The target is a DUF536 domain-containing protein from Enterococcus mundtii.

Target sequence: MEKPKKNIEVTRFLNTAIRDGVLNPQAIGQESLSRLRLHILIKEQSLTINLKAPNLSDNVFQRISRQLDVVKKFSQQTASITAENIQLSAKQIDQKIERLTEKDRELNEQIREIKSEVKKLSSRTANPDEYNKATTKLNNANKELSNNRNNIYSHRAMKLVLKEQERQQTKSVRRESVDQSPRRQSVSQVTSEPRQSVAQKLSTPIFST

Starting minibinder: SKEELLADFRKGLVEILIYAEKNGLSNEDIKKKVINAINKYKAYSGGDPEVVKILDKYTEEVEKIFSQ

Modelled complex:
């Protein structure tokens, strides 16, 4: 970076994404996601204000309006991504869901065993230390189950977002190739994936508003 | 003007982000600086209801962004 500002990487990433109409948040890394989202927020507000400027030419108005639409899509897209999900492909998300689902089964079995232990202890004369120990194990296992289920729901939500992005990408490719769109070589984005295309040109209801 | 104050605020947020990148600030530190800037600009506005409403929306969004 010739400039002394280190924030140029996120700013450049966002400016390129706005130009291309496509965001791939998996290319930017977890530590930068919150900064990216804040940049998107600031950009959205700036564009909203700029549209209200007096005496905009039609060309300037249309350019700002297109940029604002793109930035709103990026805002929705990034709001649905968790830290863990930014690094995963759809296959890796499926594998993670499968492992978490097996853990759910194991936790449910453990909880059934602990509940049986608590029931035995409550039906006997007082074993307060053993009863308290068993009840504590039950509470901890229930907390672990709840956390594991939240992880399953989060990964399922991310999988839906990726599927919708893929669906919109297919529509966008069809639309771009239809006409006379300039010969953007390389853009043949026939999903060559050199672009991490899951984030391309999404106008997805999944991350709307 | 209200518009000039809010433009200055947005510039201040960009400067916080540049500072954070240059100095390797944690997301927690970035959030603190942003919230402090929001409160500072509410005060600069003299509590103007329209400015406060806009800045409260920023607080909501910042909390969402940094609570993941």
């Amino acid at each position: 970076m010739e400039k002394p500002k280190k924030n140029i990487e996120v700013t450049r990433f966002l400016n390129t994404a706005i130009r291309d109409g496509v965001l791939n948040p998996q290319a930017i890394g977890q530590e930068s996601l919150s900064r990216l989202r804040l940049h998107i927020l600031i950009k959205e507000q700036s564009l909203t204000i700029n549209l209200k400027a007096p005496n905009l030419s039609d060309n300037v108005f249309q350019r700002i309006s297109r940029q604002l639409d793109v930035v709103k899509k990026f805002s929705q897209q990034t709001a649905s991504i968790t830290a863990e999900n930014i690094q995963l492909s759809a296959k890796q998300i499926d594998q993670k869901i499968e492992r978490l689902t097996e853990k759910d089964r194991e936790l449910n079995e453990q909880i059934r065993e602990i509940k049986s232990e608590v029931k035995k202890l409550s039906s006997r004369t007082a074993n307060p230390d053993e009863y308290n120990k068993a009840t504590t194990k039950l509470n901890n296992a229930n907390k672990e189950l709840s956390n594991n289920r939240n992880n399953i729901y989060s990964h399922r939500a991310m999988k839906l977002v990726l599927k919708e992005q893929e669906r919109q990408q297919t529509k966008s490719v069809r639309r771009e190739s239809v006409d006379q769109s300039p010969r953007r070589q390389s853009v043949s984005q026939v999903t060559s994936e050199p672009r991490q295309s899951v984030a391309q040109k999404l106008s997805t209801p999944i991350f709307s508003t | 003007s209200k518009e000039e104050l809010l433009a200055d605020f947005r510039k201040g947020l960009v400067e916080i982000l540049i500072y954070a990148e240059k100095n390797g600030l944690s997301n927690e530190d970035i959030k603190k600086k942003v919230i402090n800037a929001i409160n500072k600009y509410k005060a600069y506005s003299g509590g103007d209801p329209e400015v406060v409403k806009i800045l409260d929306k920023y607080t909501e969004e910042v909390e969402k962004i940094f609570s993941q």

All structures and outcomes here are computed predictions, not measurements.

## Mutant 1

Q: Binder Leu17 packs against target Arg35, Leu38 and His39. Is Leu17 to Glu predicted to favour binding?

A: No, it is strongly unfavourable, and the starting design remains the incumbent. No reliable pose emerges, probably because a charged group suits this partly hydrophobic pocket poorly.

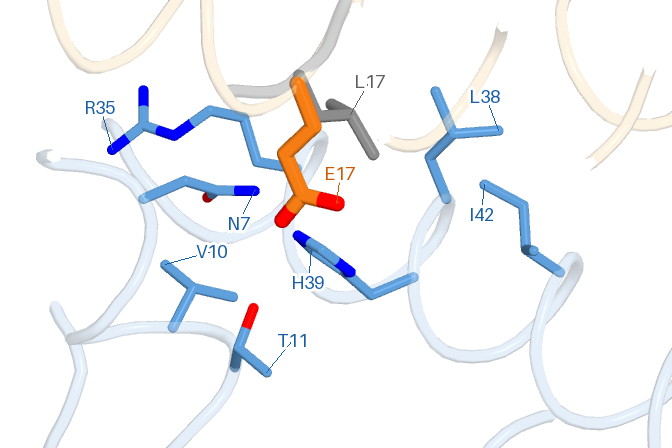
Leu17 to Glu overlaid on the earlier pose near target Arg35, Leu38 and His39, with the old side chain gray, the new orange and the target blue. These views use one predicted model apiece and draw its polar contacts as dashes; the text follows the consensus of the predictions, so the two can differ.

## Mutant 2

Q: Binder Lys22 has no stable target contact, while Phe66 rests on target Ser34 and Leu38. Is weaker binding predicted with Lys22 to Val plus Phe66 to Ile?

A: Yes, much weaker binding is predicted. The placement becomes uncertain. Losing the aromatic ring may matter, but the swaps cannot be separated.

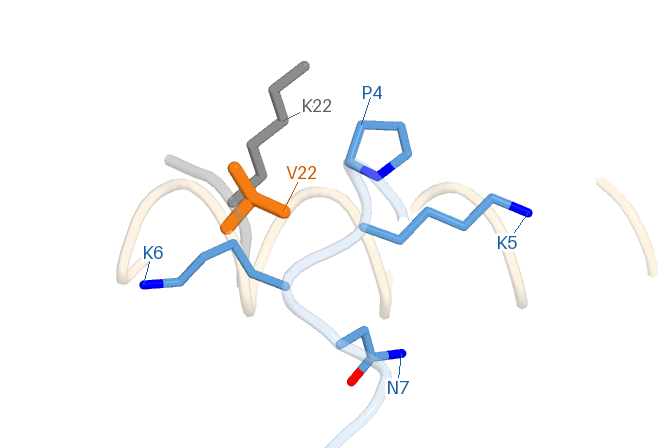
Lys22 to Val overlaid on the earlier pose, near target Lys5, Lys6 and Asn7.

## Mutant 3

Q: Binder Asn27 only grazes target Glu31 and Ser34. Does Asn27 to Tyr enhance predicted affinity?

A: No, it is greatly diminished. The mutant finds no convincing pose; perhaps this edge of the interface cannot accommodate a bulky ring.

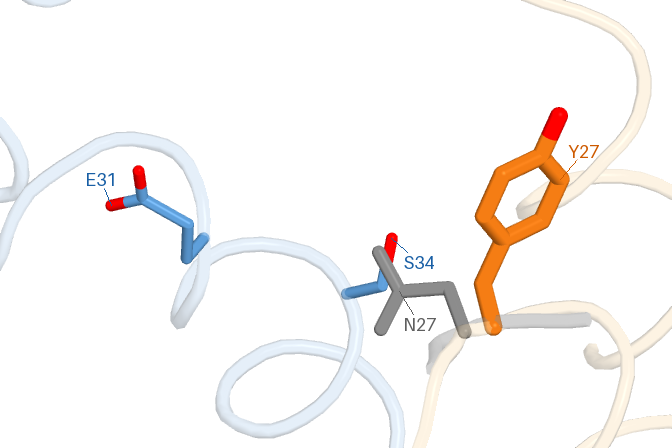
Asn27 to Tyr overlaid on the earlier pose, beside target Glu31 and Ser34.

## Mutant 4

Q: At the same lightly engaged position, is Asn27 to Asp a favourable swap in the predictions?

A: No, unfavourable. The pose shifts and Asp27 hydrogen-bonds to target Ser34, but a negative charge near target Glu31 may outweigh that gain.

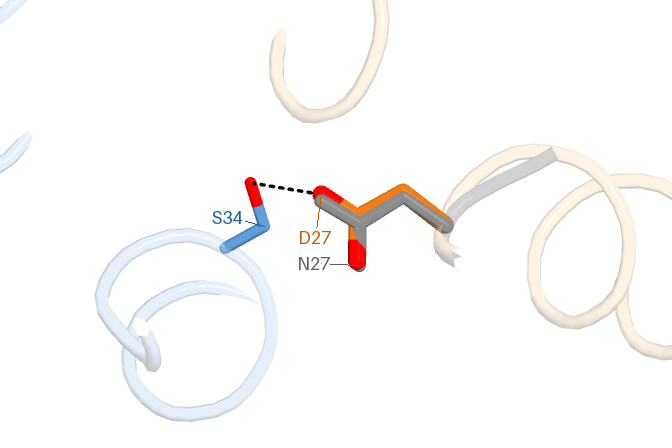
Asn27 to Asp beside target Ser34, with the old binder overlaid on the new pose.

## Mutant 5

Q: In the binder's first helix, Val14 contacts target Ile42 and Ile18 contacts target Asn7. Would one expect Val14 to Ile plus Ile18 to Glu to weaken binding?

A: No, better binding is expected, and this becomes the incumbent. Ile14 keeps the Ile42 contact, while Glu18 has no steady partner. Fuller packing at 14 or a more water-friendly residue at 18 could be responsible.

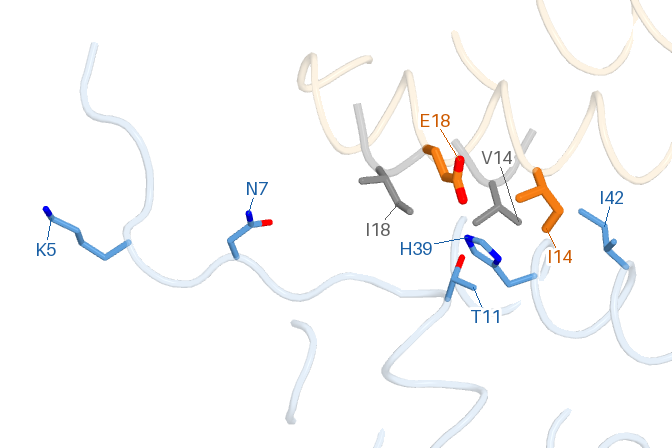
Val14 to Ile and Ile18 to Glu, with target Asn7, Thr11, His39 and Ile42.

## Mutant 6

Q: Binder Lys42, in the second helix, makes no lasting target contact. Does Lys42 to Asn raise computed affinity?

A: Yes, and the swap is kept. Asn42 has no partner either, but the pose shifts: binder Leu6 meets target Ile49, and binder Asn27 hydrogen-bonds to target Ser34. The benefit appears indirect.

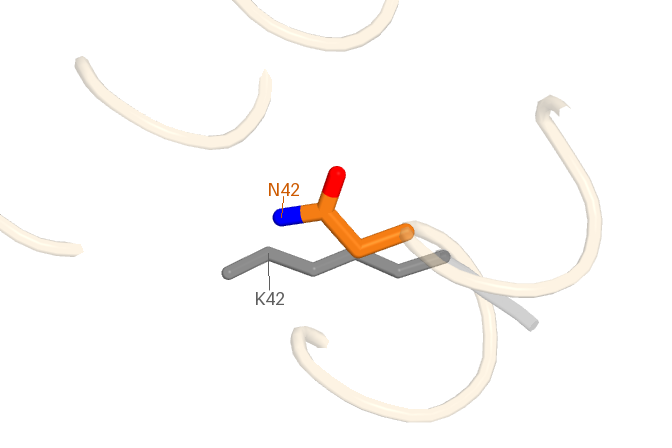
Lys42 to Asn, with no target residue close enough to draw.

## Mutant 7

Q: Near the binder's tail, Ser67 hydrogen-bonds to target Glu84. Is Ser67 to Gly predicted to help binding?

A: It is neutral, so the incumbent stays. The pose moves and the bond disappears, suggesting that this peripheral contact contributes little.

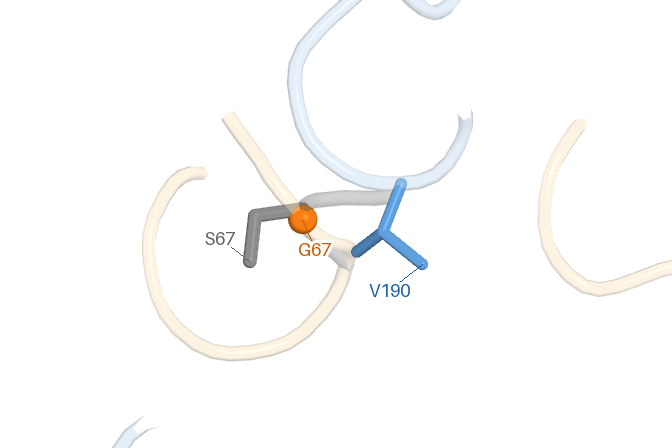
Ser67 to Gly near target Val190, with the old binder overlaid on the new pose.

## Mutant 8

Q: Binder Ile54, in the third helix, just brushes target Gln45. Would one anticipate poorer predicted binding from Ile54 to Asn?

A: Yes, far poorer binding is predicted, with no dependable pose. So faint a contact hardly explains this; isoleucine may instead support the binder's own core.

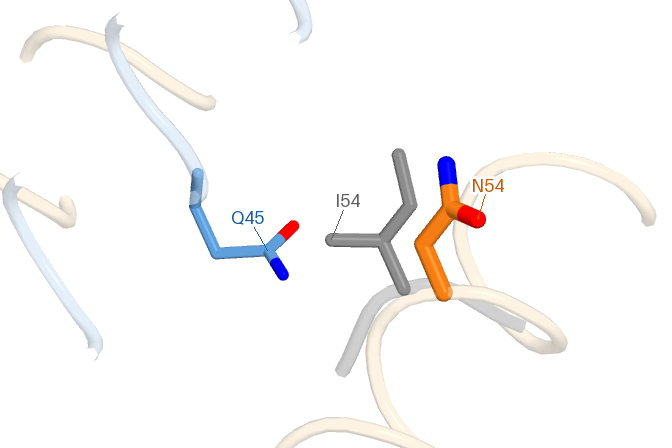
Ile54 to Asn overlaid on the earlier pose, beside target Gln45.

## Mutant 9

Q: Binder Leu17 still lies against target Arg35, Leu38 and His39. Does Leu17 to Arg improve modelled affinity?

A: No, it drops sharply. The binder docks differently, leaving Arg17 without steady contacts. Both charges fare badly here, which points to a need for nonpolar packing.

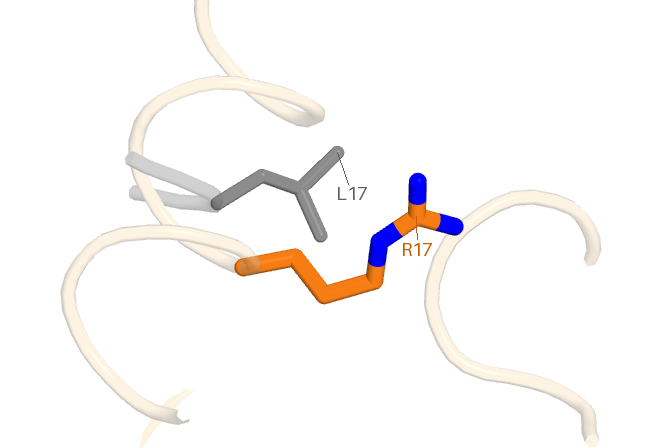
Leu17 to Arg, with the old binder overlaid on the new pose and no target residue in range.

## Mutant 10

Q: Binder Glu21, initially salt-bridged to target Arg35, now only skims that residue and target Asn7 through Val10. Is Glu21 to Gln predicted to be favourable?

A: No, highly unfavourable. No trustworthy pose remains. Glutamine keeps the shape but drops the charge, so attraction to Arg35 probably matters even without close contact.

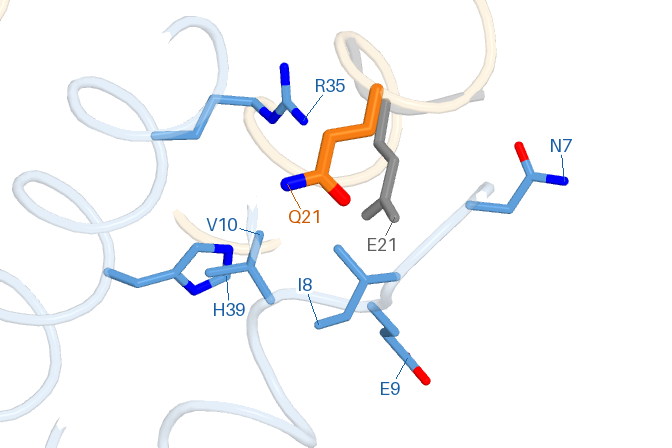
Glu21 to Gln overlaid on the earlier pose, near target Glu9, Val10 and Arg35.

## Mutant 11

Q: Binder Leu17 packs beside target Arg35, which binder Glu21 lightly touches. Is weaker binding expected from Leu17 to Arg plus Glu21 to Asp?

A: Yes, far weaker binding is expected. The binder sits differently, and neither new residue holds a target contact. Arg17 alone already fares badly, so this reveals little about Asp21.

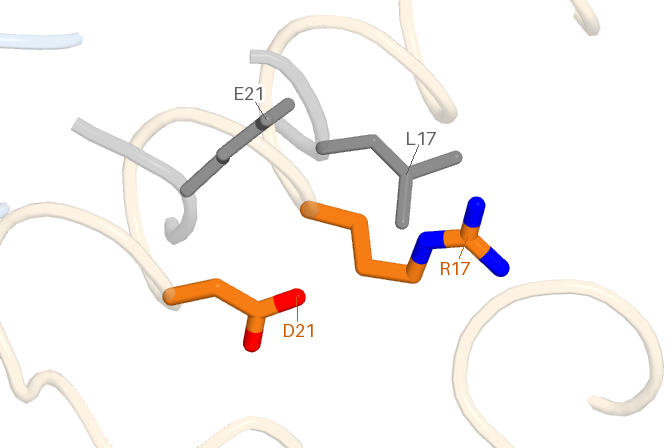
Leu17 to Arg and Glu21 to Asp, with the old binder overlaid on the new pose and no target residue in range.

## Mutant 12

Q: Binder Ile30 leans on target Arg35, and binder Tyr58 on target Leu41 and Gln45. Does Ile30 to Gln plus Tyr58 to Phe enhance predicted affinity?

A: No, it is much diminished, and the placement is unresolved. Making position 30 polar, removing the tyrosine hydroxyl, or both could be the cause.

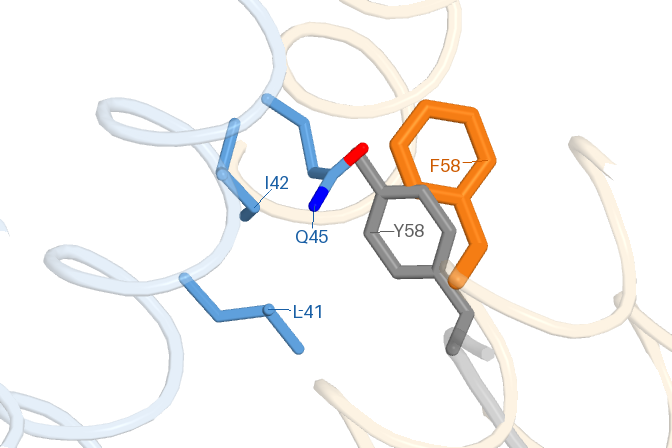
Tyr58 to Phe overlaid on the earlier pose, beside target Leu41, Ile42 and Gln45.

## Mutant 13

Q: Binder Ile65, ending the third helix, contacts target Ser34 and Arg37, with a backbone hydrogen bond to Ser34. Is Ile65 to Leu predicted to aid binding?

A: Yes, and it becomes the incumbent. Leu65 retains those contacts and adds target Leu38 and Ile81; branching farther from the backbone probably helps it reach them.

As the pose shifts, binder Arg10 meets target Gln45, Ile14 meets target His39, and Glu18 hydrogen-bonds to target Thr11. Binder Leu6, Asn27 and Tyr58 lose their contacts with target Ile49, Ser34 and Leu41, respectively.

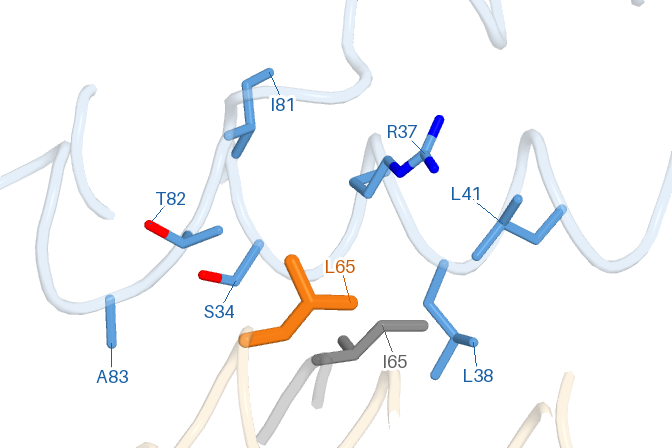
Ile65 to Leu among target Ser34, Arg37, Leu38 and Ile81.

## Mutant 14

Q: Binder Tyr58 now packs against target Leu38, Ile42 and Gln45, and hydrogen-bonds to Gln45. Is weaker binding predicted with Tyr58 to His?

A: No, comparable binding is predicted, and the incumbent stays. However, the pose is different, with His58 against target Tyr153, so the tie does not show that histidine fits the original site.

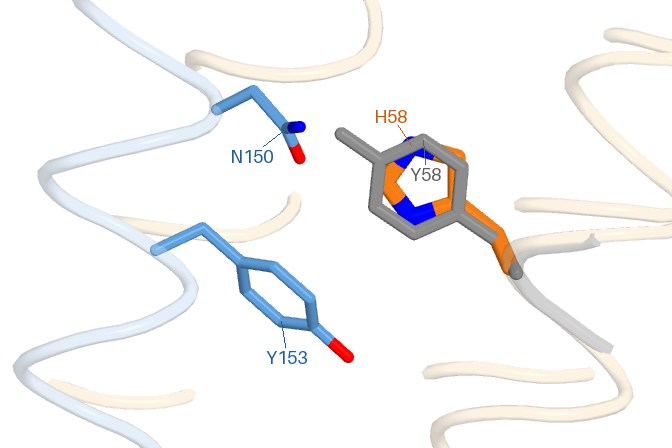
Tyr58 to His near target Asn150 and Tyr153, with the old binder overlaid on the new pose.

## Mutant 15

Q: Binder Arg10 lies along target Ile42, Gln45 and Ser46. Does Arg10 to Gln increase computed affinity?

A: No, it is comparable, and Arg10 is retained. Gln10 packs against Ile42 and Ser46 and hydrogen-bonds to Gln45, while binder Leu6 regains target Ile49. A long polar side chain seems sufficient, charged or not.

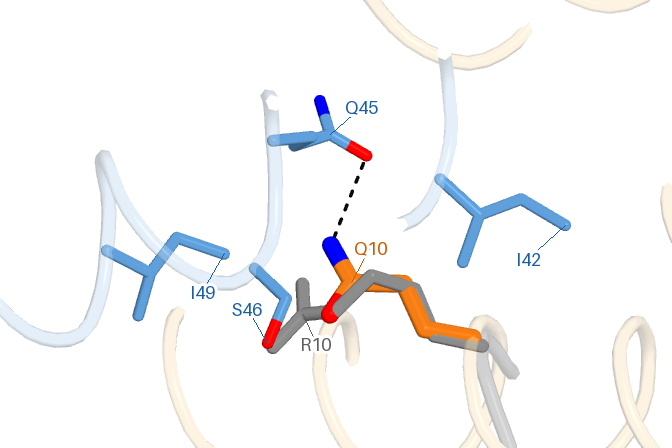
Arg10 to Gln beside target Ile42, Gln45, Ser46 and Ile49.

## Mutant 16

Q: Binder Phe66 covers target Ser34, Arg35 and Leu38. Is Phe66 to Thr favourable for predicted binding?

A: No, markedly unfavourable. Thr66 holds no contact, probably being too small and polar to replace the ring. In the shifted pose, binder Leu25 and Asn27 hydrogen-bond to target Arg35, and Asn27 also to the backbone of target Glu31. Binder Ile14, Leu17 and Glu18 lose target His39, Arg35 and Thr11, respectively.

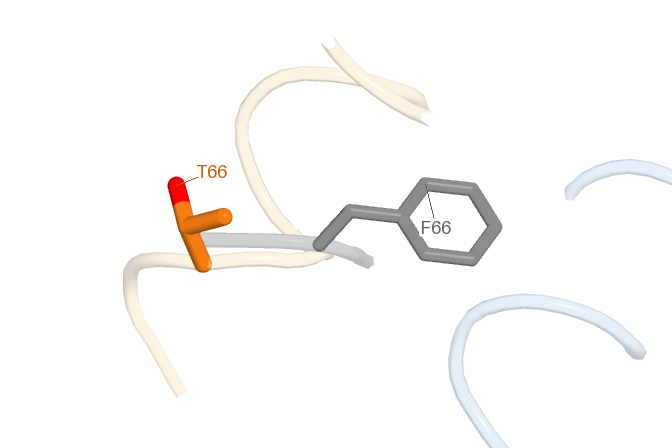
Phe66 to Thr, with the old binder overlaid on the new pose and no target residue in range.

## The overall best design

Mutant 13 carries Val14 to Ile, Ile18 to Glu, Lys42 to Asn and Ile65 to Leu. It is predicted to bind far better than the starting design, with a confidently modelled interface.

Final sequence: SKEELLADFRKGLIEILEYAEKNGLSNEDIKKKVINAINKYNAYSGGDPEVVKILDKYTEEVEKLFSQ

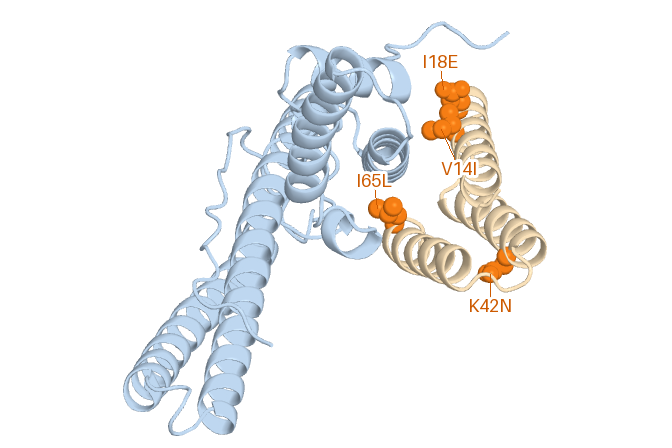
The final complex, with the target pale blue, the binder pale orange and the changed side chains as orange spheres.

## What this target wants

The predictions favour hydrophobic coverage of the target helix from Ser34 to Ser46, especially Leu38 and Ile42. On the binder, that means leucine at 17 and 65 and a large ring at 66, supported by Leu13, Ile14, Ile30, Tyr58 and Val62.

Around this patch they favour polar partners: binder Glu21 and Glu61 form salt bridges with target Arg35 and Arg37, although Glu61 is never varied. Binder position 10 accepts arginine or glutamine, and the Ser67 side chain appears dispensable.

On the binder, the predictions argue against charge at 17, removing the charge at 21, tyrosine or aspartate at 27, and small polar residues at 54 or 66.